A surface that mixes acidic, basic and nonpolar side chains poses a problem of matching: a partner must cover the oily groups while compensating any charges it takes out of water. The largely helical site on PBS lyase from Streptomyces posed that problem to a 76-residue minibinder.

Target sequence: MSWFDTLLDGLFGDDEGSEAQRAWREHEEAEHERHQARSELREAEERYAAAVSRLLATDPVPVLREALDTGRHSLRALNLLRQVGADHPDLVRALLPELYGCCLSIGKPGIFGREVVRTLSRTTDLHDDLAPLVAATLRDEDEVTDVFAMRGLVMTLDDIGDTRLMDQWRRAALASTDPDVREIVEEYPPDEAPTTPREPDAPQ

Starting binder: GYDLDDPEIRKAYILMKKAGLSKRMIKAAFEFSRSLNGDDDDDDDDDDDEKKLRRNLAIFLKYLARALARYEAAKA

Here is the predicted structure of the unmutated complex.
Amino acid sequence: MSWFDTLLDGLFGDDEGSEAQRAWREHEEAEHERHQARSELREAEERYAAAVSRLLATDPVPVLREALDTGRHSLRALNLLRQVGADHPDLVRALLPELYGCCLSIGKPGIFGREVVRTLSRTTDLHDDLAPLVAATLRDEDEVTDVFAMRGLVMTLDDIGDTRLMDQWRRAALASTDPDVREIVEEYPPDEAPTTPREPDAPQ
Amino acid sequence: GYDLDDPEIRKAYILMKKAGLSKRMIKAAFEFSRSLNGDDDDDDDDDDDEKKLRRNLAIFLKYLARALARYEAAKA
């Protein structure tokens, strides 16, 4: 046994190694907690998926209509429809009047509602469903002078690409007594040249 | 959320109505307030959703400023 071996044993003594060993144990504990948290999250996600499956196995339209119509739980309903809407176009279509109402908001309900409607529009022609809702909005003086409703509406029609309803919107917006509503039309001109980039115009 | 039984919510609502804000503008104000405080039912961290929300908040603030300017001009 050399003195060098004895010295090395002293260098790795309990006092010097206690910081490293405590740090190692803290790392092991943190790793265990991380694995446990991941397991708990996985179980919660499974319970959520099962709850969604049970809801969709019923007739969910009345419950979702109530949530969208009262606004109290509209974001929860919209998030569900964002998650499952592509696979359930009949469900989304049944809720289209209430979703249309959400689309007239510039807040989160409008952002999510327009996303749900746009997804449906990829597989379903919505013109006949939307035309009476749009006409009712454009006949309502309170709506055609409401800058947020008119912005929400034009964003919706632009997303789905319905040029006939867009033309109706444009005519109503130009006739509005509210100058802020008339200003929106400049952001959504009819027909652009194919080579000209479209930019949203902010008023200078 | 939007609970008129809460005294602070009711006070803010009354002030916004007095200032002449439309029903949709008042609703949007509370929607943005809940989203900015994390008080809505949505904990989604989607960057695209946040970008759209920030853009729409800027639009809201523009029209709020115009509405308040019209209110001040009409007080004469």

Every structure and binding outcome here came from prediction rather than measurement. Each step made one or more swaps in the template, the best binder up to that point, and was judged against it.

Once Arg24 to Gly was made in the binder's second helix, binding was expected to increase, and this variant became the template. The arginine had formed salt bridges with target Glu143 and Asp146, whereas glycine only grazed target Asp146 and Phe148. The contacts did not explain the gain.

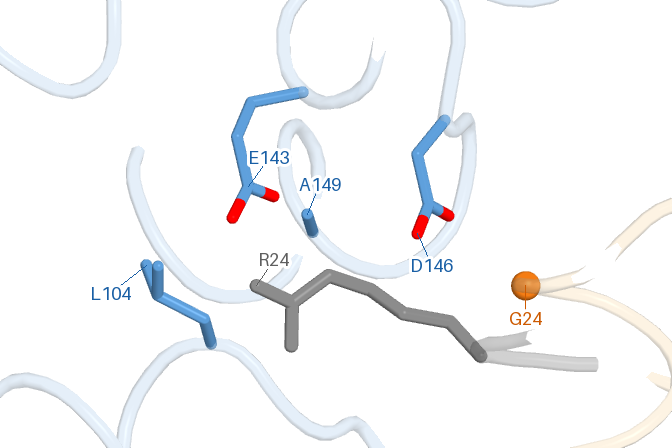
Arg24 to Gly, with the old side chain gray, the new residue orange, and target Leu104, Glu143, Asp146 and Ala149 blue. These views use one predicted model apiece and draw its polar contacts as dashes; the text counts only contacts that most of the models share.

Calculations indicated that Asp49 to Ala, in the third helix, was neutral toward complex formation, so the template stood. Aspartate had paired with target Arg82 but lain near the like-charged Glu115. Alanine rested on target Phe112 while binder Asp46 took over the Arg82 bridge, which may have balanced the exchange.

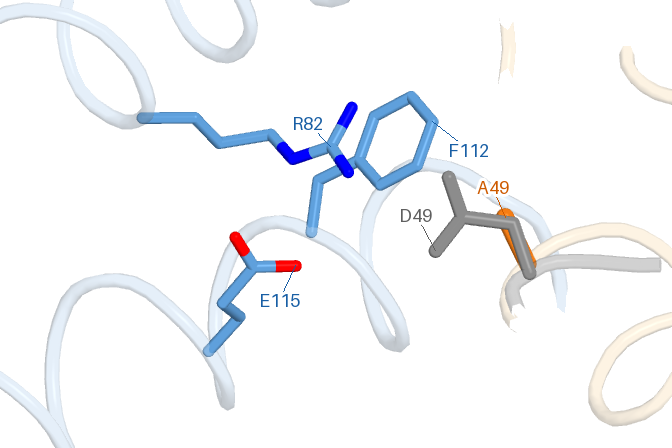
Asp49 to Ala beside target Arg82, Phe112 and Glu115.

As a result of Asn56 to Tyr, in the third helix, predicted affinity was lost, and the swap was dropped. Asparagine had hydrogen-bonded to the backbone of target Ile106. Tyrosine lay against target Ile106, Ile111 and Met155 without that bond, suggesting that wider nonpolar contact could not replace a well-placed amide.

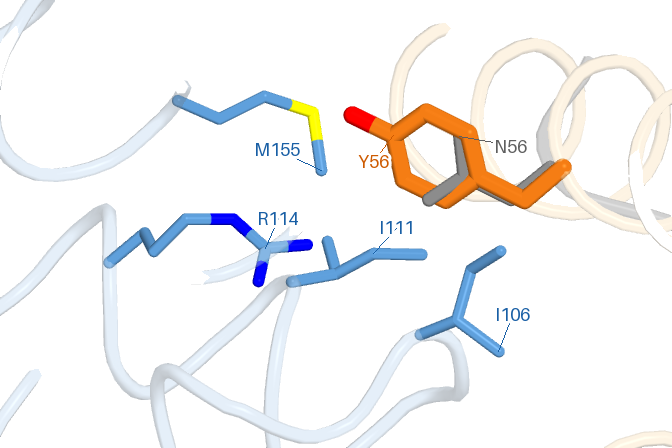
Asn56 to Tyr among target Ile106, Ile111, Arg114 and Met155.

With Asp42 to Lys, Asn56 to Val, Lys62 to Trp and Tyr63 to Arg, affinity was estimated to be far lower than that of the template, which was retained. No reliable bound arrangement emerged. Asp42, in the binder's acidic loop, had made only glancing contact, but Tyr63, in the third helix, had nestled against target Val147, Phe148, Arg151 and Asp180 and hydrogen-bonded to Arg151. Losing this ring and the Asn56 amide plausibly contributed.

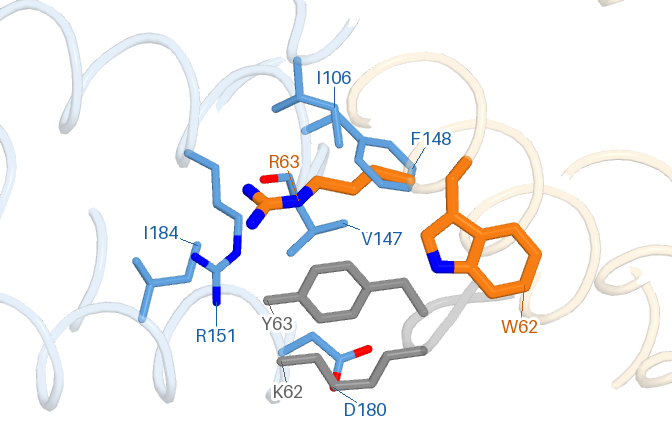
Tyr63 to Arg and Lys62 to Trp, overlaid on the template's pose near target Val147, Phe148, Arg151 and Asp180.

Under Ser35 to Asp, in the second helix, computed affinity hardly moved, and serine stayed. Both residues touched target Lys108. Aspartate added a hydrogen bond to its backbone, perhaps gaining no more than it cost to strip water from the carboxylate.

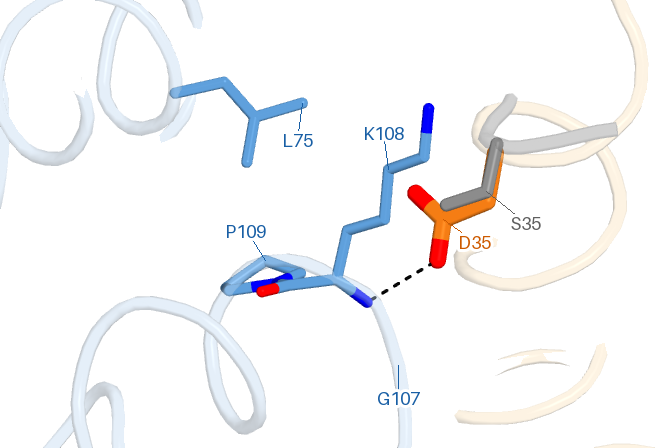
Ser35 to Asp beside target Gly107, Lys108 and Pro109.

The binder with Glu31 to Gln, Asp41 to Arg and Phe60 to Trp was predicted to underperform the template and was set aside. Gln31, in the second helix, kept the hydrogen bond to target Ser105, and Trp60, in the third, still met target Phe148. Arg41 brushed target Lys108 from the loop. Reduced negative charge near a basic patch, or the bulkier ring, could have been responsible.

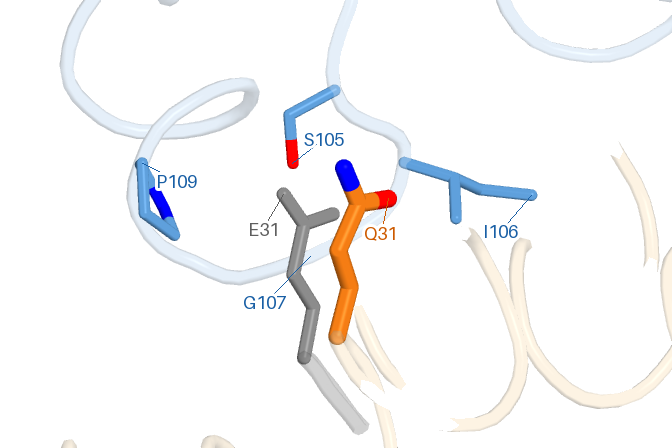
Glu31 to Gln beside target Ser105, Ile106 and Pro109.

Once Lys23 to Arg, Met25 to Gly, Asp41 to Glu and Asp45 to Ser were combined, binding was expected to increase, and all four entered the template. Early in the second helix, Gly25 gave up methionine's packing on target Phe148, while binder Ser22 and the Gly24 backbone gained hydrogen bonds to target Asp146. In the loop, Ser45 replaced a salt bridge to target Lys108 with a hydrogen bond. A closer fit around Asp146 may have helped, though no swap was isolated.

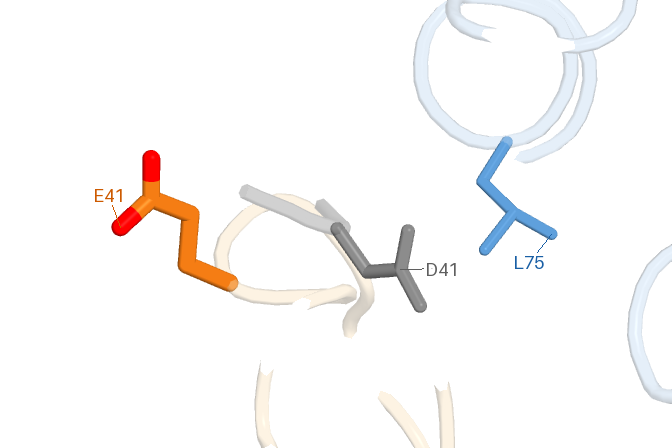
Asp41 to Glu near target Leu75.

Calculations indicated that Ile14 to Glu, Ala19 to Ile and Asp48 to Glu together favored complex formation, and they were carried forward. None of these positions, two in the first helix and one in the third, held a steady target contact before or after. An effect on the binder's own fold was possible but unproven.

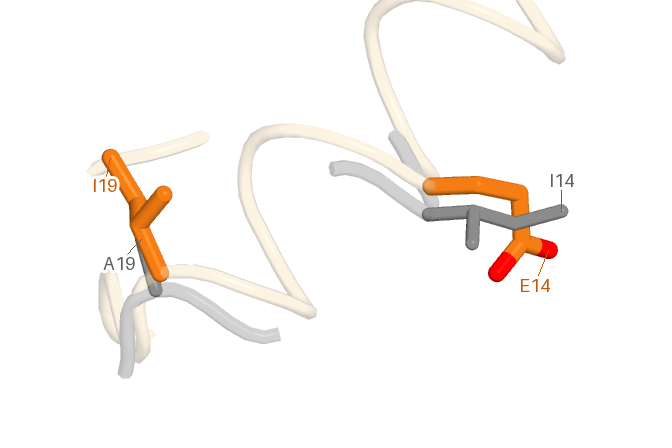
Ile14 to Glu and Ala19 to Ile, with no target residue close enough to draw.

As a result of Gly24 to Phe, Leu53 to Gln and Arg66 to Asn, modelled affinity was neither gained nor lost, leaving the template unchanged. Phe24 kept the backbone bond to target Asp146 and added packing that reached Leu104 and Ala149. In the third helix, Gln53 lost leucine's contact with target Ile111, and Asn66 traded salt bridges to target Asp180 and Glu183 for a hydrogen bond to Asp180. Gains and losses may have cancelled.

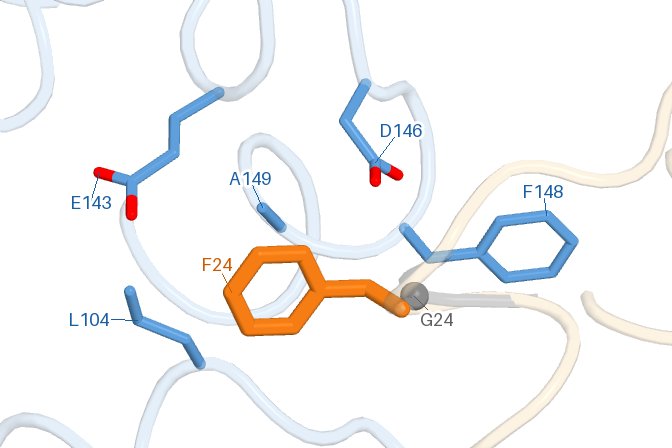
Gly24 to Phe among target Leu104, Glu143, Asp146 and Ala149.

For Arg55 to Phe, Phe60 to Leu and Tyr63 to Arg, all in the third helix, affinity was estimated to be far lower, and the set was discarded. The complex could not be modelled with confidence. Although Arg55 had sat near the like-charged target Arg151, the other swaps removed rings that had covered target Phe148 and probably brought a new positive charge toward Arg151.

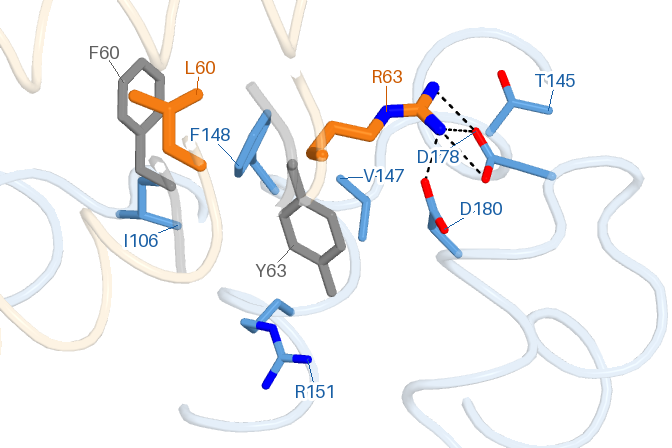
Tyr63 to Arg and Phe60 to Leu near target Val147, Phe148, Arg151 and Asp180.

Under Arg34 to Gly, Asp49 to His and Phe60 to Arg, predicted affinity fell steeply, with no dependable pose, and the template stood. Arg34 had only skimmed target Gly71 and Arg72, but glycine might have loosened the second helix. Removing the acid paired with target Arg82 and offering a charge to target Phe148 were other plausible costs.

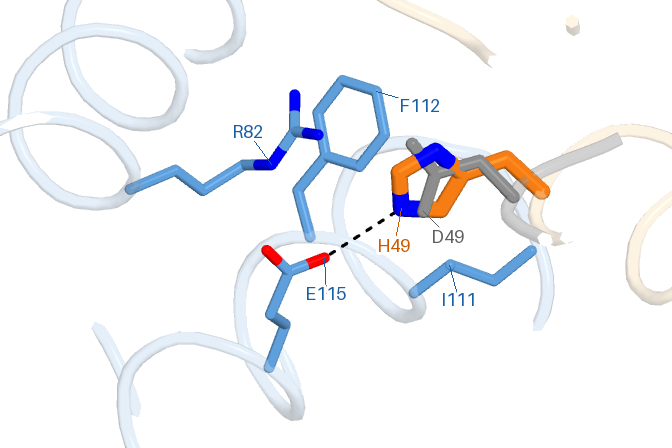
Asp49 to His among target Arg82, Ile111, Phe112 and Glu115.

The binder with Glu41 to Asp, Ser45 to Asp, Leu53 to Phe and Arg55 to Glu was computed to match the template and was not adopted. Asp41 preserved a salt bridge to target Arg76. Glu55 removed a like-charge approach to target Arg151, possibly offsetting the loss of the Ser45 bond to target Lys108 and the Leu53 contact with target Ile111.

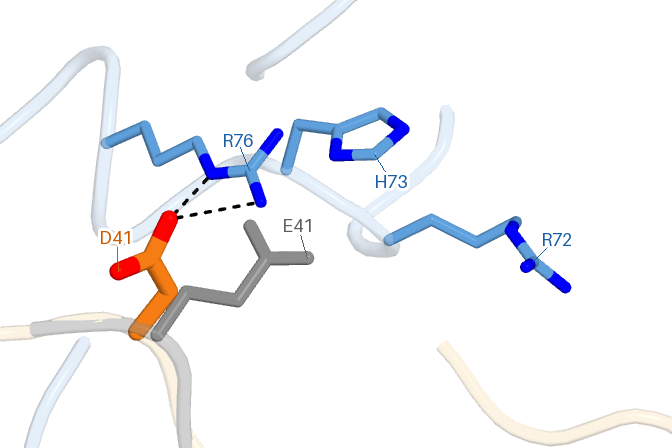
Glu41 to Asp beside target Arg72, His73 and Arg76.

Once Lys18 to Glu, Leu21 to Met, Arg23 to Lys and Tyr63 to Asp were introduced, binding was expected to decrease, and none was kept. Asp63 formed a salt bridge with target Arg151 but also approached target Asp180, suggesting that neutral tyrosine better suited a spot flanked by opposite charges. In the loop before the second helix, Met21 also lost leucine's contact with target Phe148.

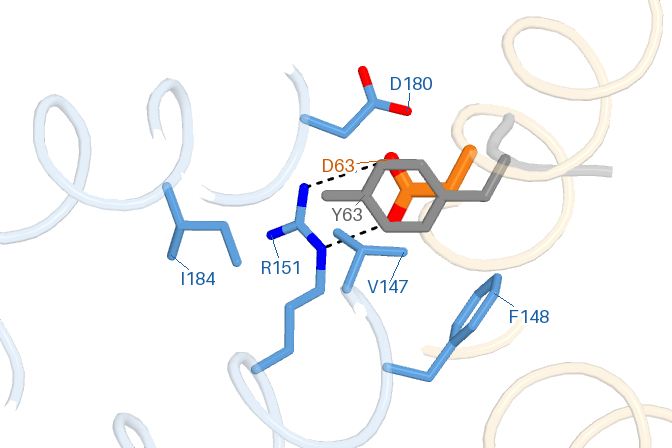
Tyr63 to Asp among target Val147, Phe148, Arg151 and Asp180.

Calculations indicated that Arg66 to His was neutral toward complex formation, and arginine remained. Histidine replaced the bridges to target Asp180 and Glu183 with a hydrogen bond and packing at Asp180. Binder Lys62 then paired with Glu183, apparently compensating.

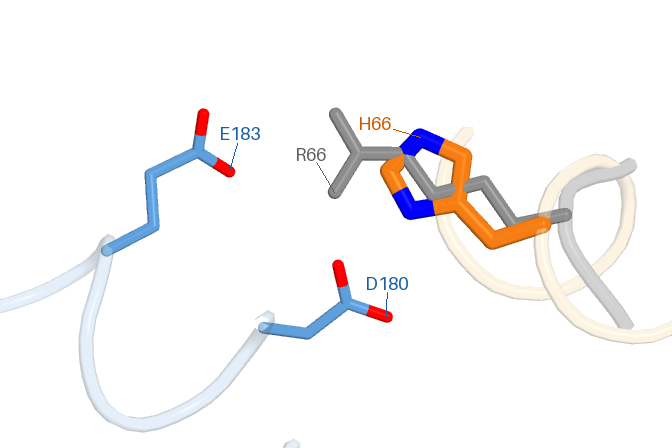
Arg66 to His beside target Asp180 and Glu183.

As a result of Arg23 to Ile, Glu50 to Ile and Leu53 to Phe, predicted affinity was essentially unchanged, and the template was retained. Positions 23 and 50 had scarcely reached the target. Phe53 kept contact with target Lys108 but not Ile111, again implying some latitude at that position.

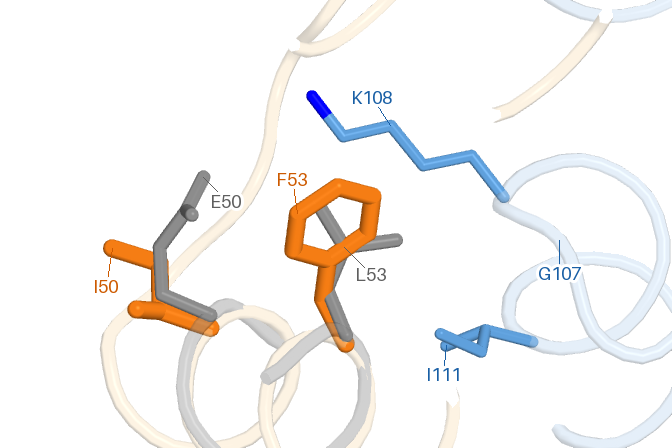
Leu53 to Phe and Glu50 to Ile near target Gly107, Lys108 and Ile111.

With Gly1 to His, Glu31 to Lys and Asp49 to Tyr, affinity was estimated to be far lower, and the step was rejected. The binder's first residue made little contact either way. Lys31 lost the hydrogen bond to target Ser105, while Tyr49 spread over target Lys108, Ile111 and Phe112 without bridging to Arg82. The added packing seemingly could not make up for removing both acids.

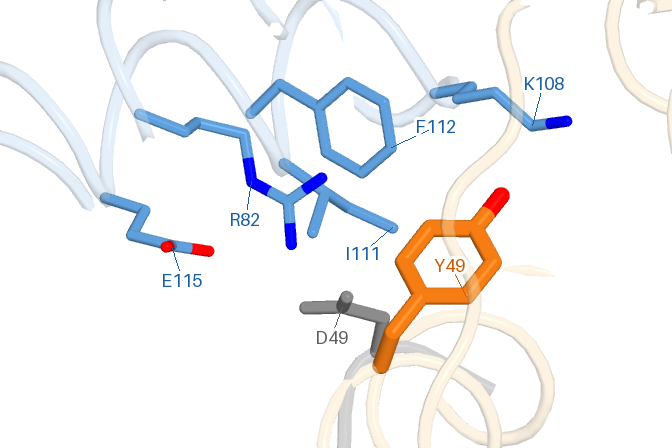
Asp49 to Tyr among target Arg82, Lys108, Ile111 and Phe112.

Under Gly24 to Ser, Glu41 to Asp and Lys62 to Tyr, modelled affinity moved sharply downward, and the swaps were dropped. The binder shifted, losing the bonds from positions 22 and 24 to target Asp146 and the bridge from position 41 to target Arg76. Tyr62 merely grazed target Glu183. Since Asp41 had been tolerated earlier, Ser24 or Tyr62 seemed the likelier cause.

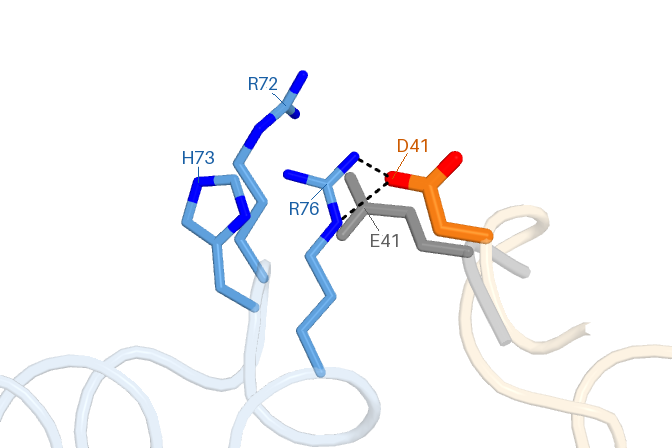
Glu41 to Asp near target Arg72, His73 and Arg76.

The binder with Gly24 to Arg, Glu41 to Asp and Ala74 to Lys was predicted to match the template and did not replace it. Arg24 kept the backbone bond to target Asp146 and bridged to Glu143, Asp41 paired with target Arg76, and Lys74, late in the third helix, made no steady contact. Glycine thus appeared dispensable in this setting, where the backbone bond survived.

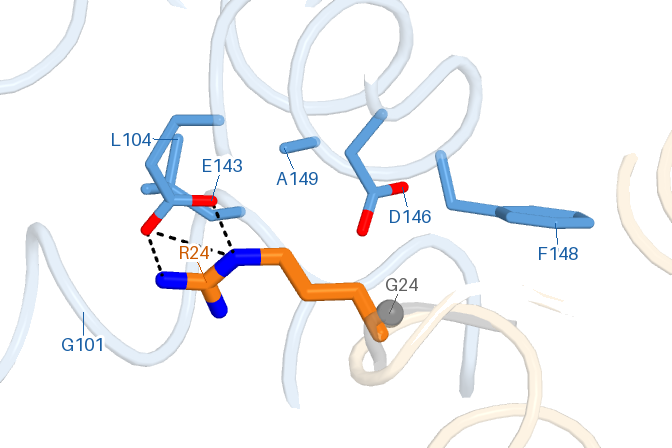
Gly24 to Arg among target Leu104, Glu143, Asp146 and Ala149.

The best design, predicted to bind far better than the start, carried Ile14 to Glu, Ala19 to Ile, Lys23 to Arg, Arg24 to Gly, Met25 to Gly, Asp41 to Glu, Asp45 to Ser and Asp48 to Glu. Its interface was modelled with confidence.

Final binder: GYDLDDPEIRKAYELMKKIGLSRGGIKAAFEFSRSLNGDDEDDDSDDEDEKKLRRNLAIFLKYLARALARYEAAKA

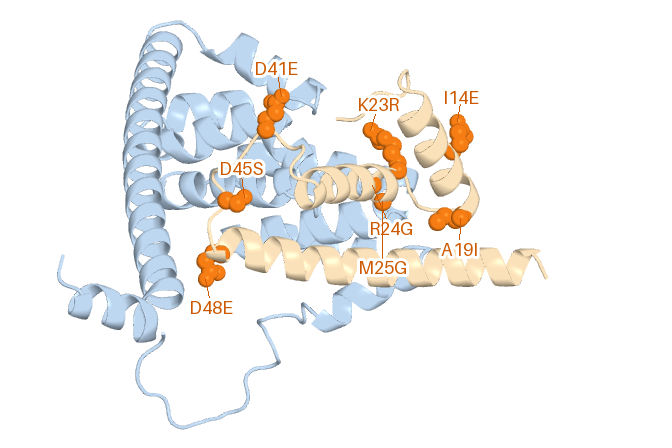
The whole final complex, with the target pale blue, the binder pale orange and side chains that differ from the start as orange spheres.

The predictions favored a binder that covered target Phe148 with nonpolar and aromatic side chains, here Leu21, Phe60 and Tyr63, with the tyrosine also hydrogen-bonding to target Arg151. They favored a small amide at binder position 56 for the backbone of target Ile106, the preference most directly tested among these contacts. Nearby, binder Phe32 packed on the same target loop and Glu31 bonded to its Ser105, while binder Ser22 and the backbone at 24 engaged target Asp146.

Around this core, the favored designs set acids at positions 40, 41 and 49 against target Lys108, Arg76 and Arg82, and arginines at 66 and 70 against target Asp180. Binder positions 35, 53 and 66 allowed some variation, and 49 accepted alanine. The predictions argued against tyrosine at 56 and, less certainly because the swaps came in groups, against a charge at 63, replacement of Phe60, an aromatic ring at 62, and loss of the acid at 31.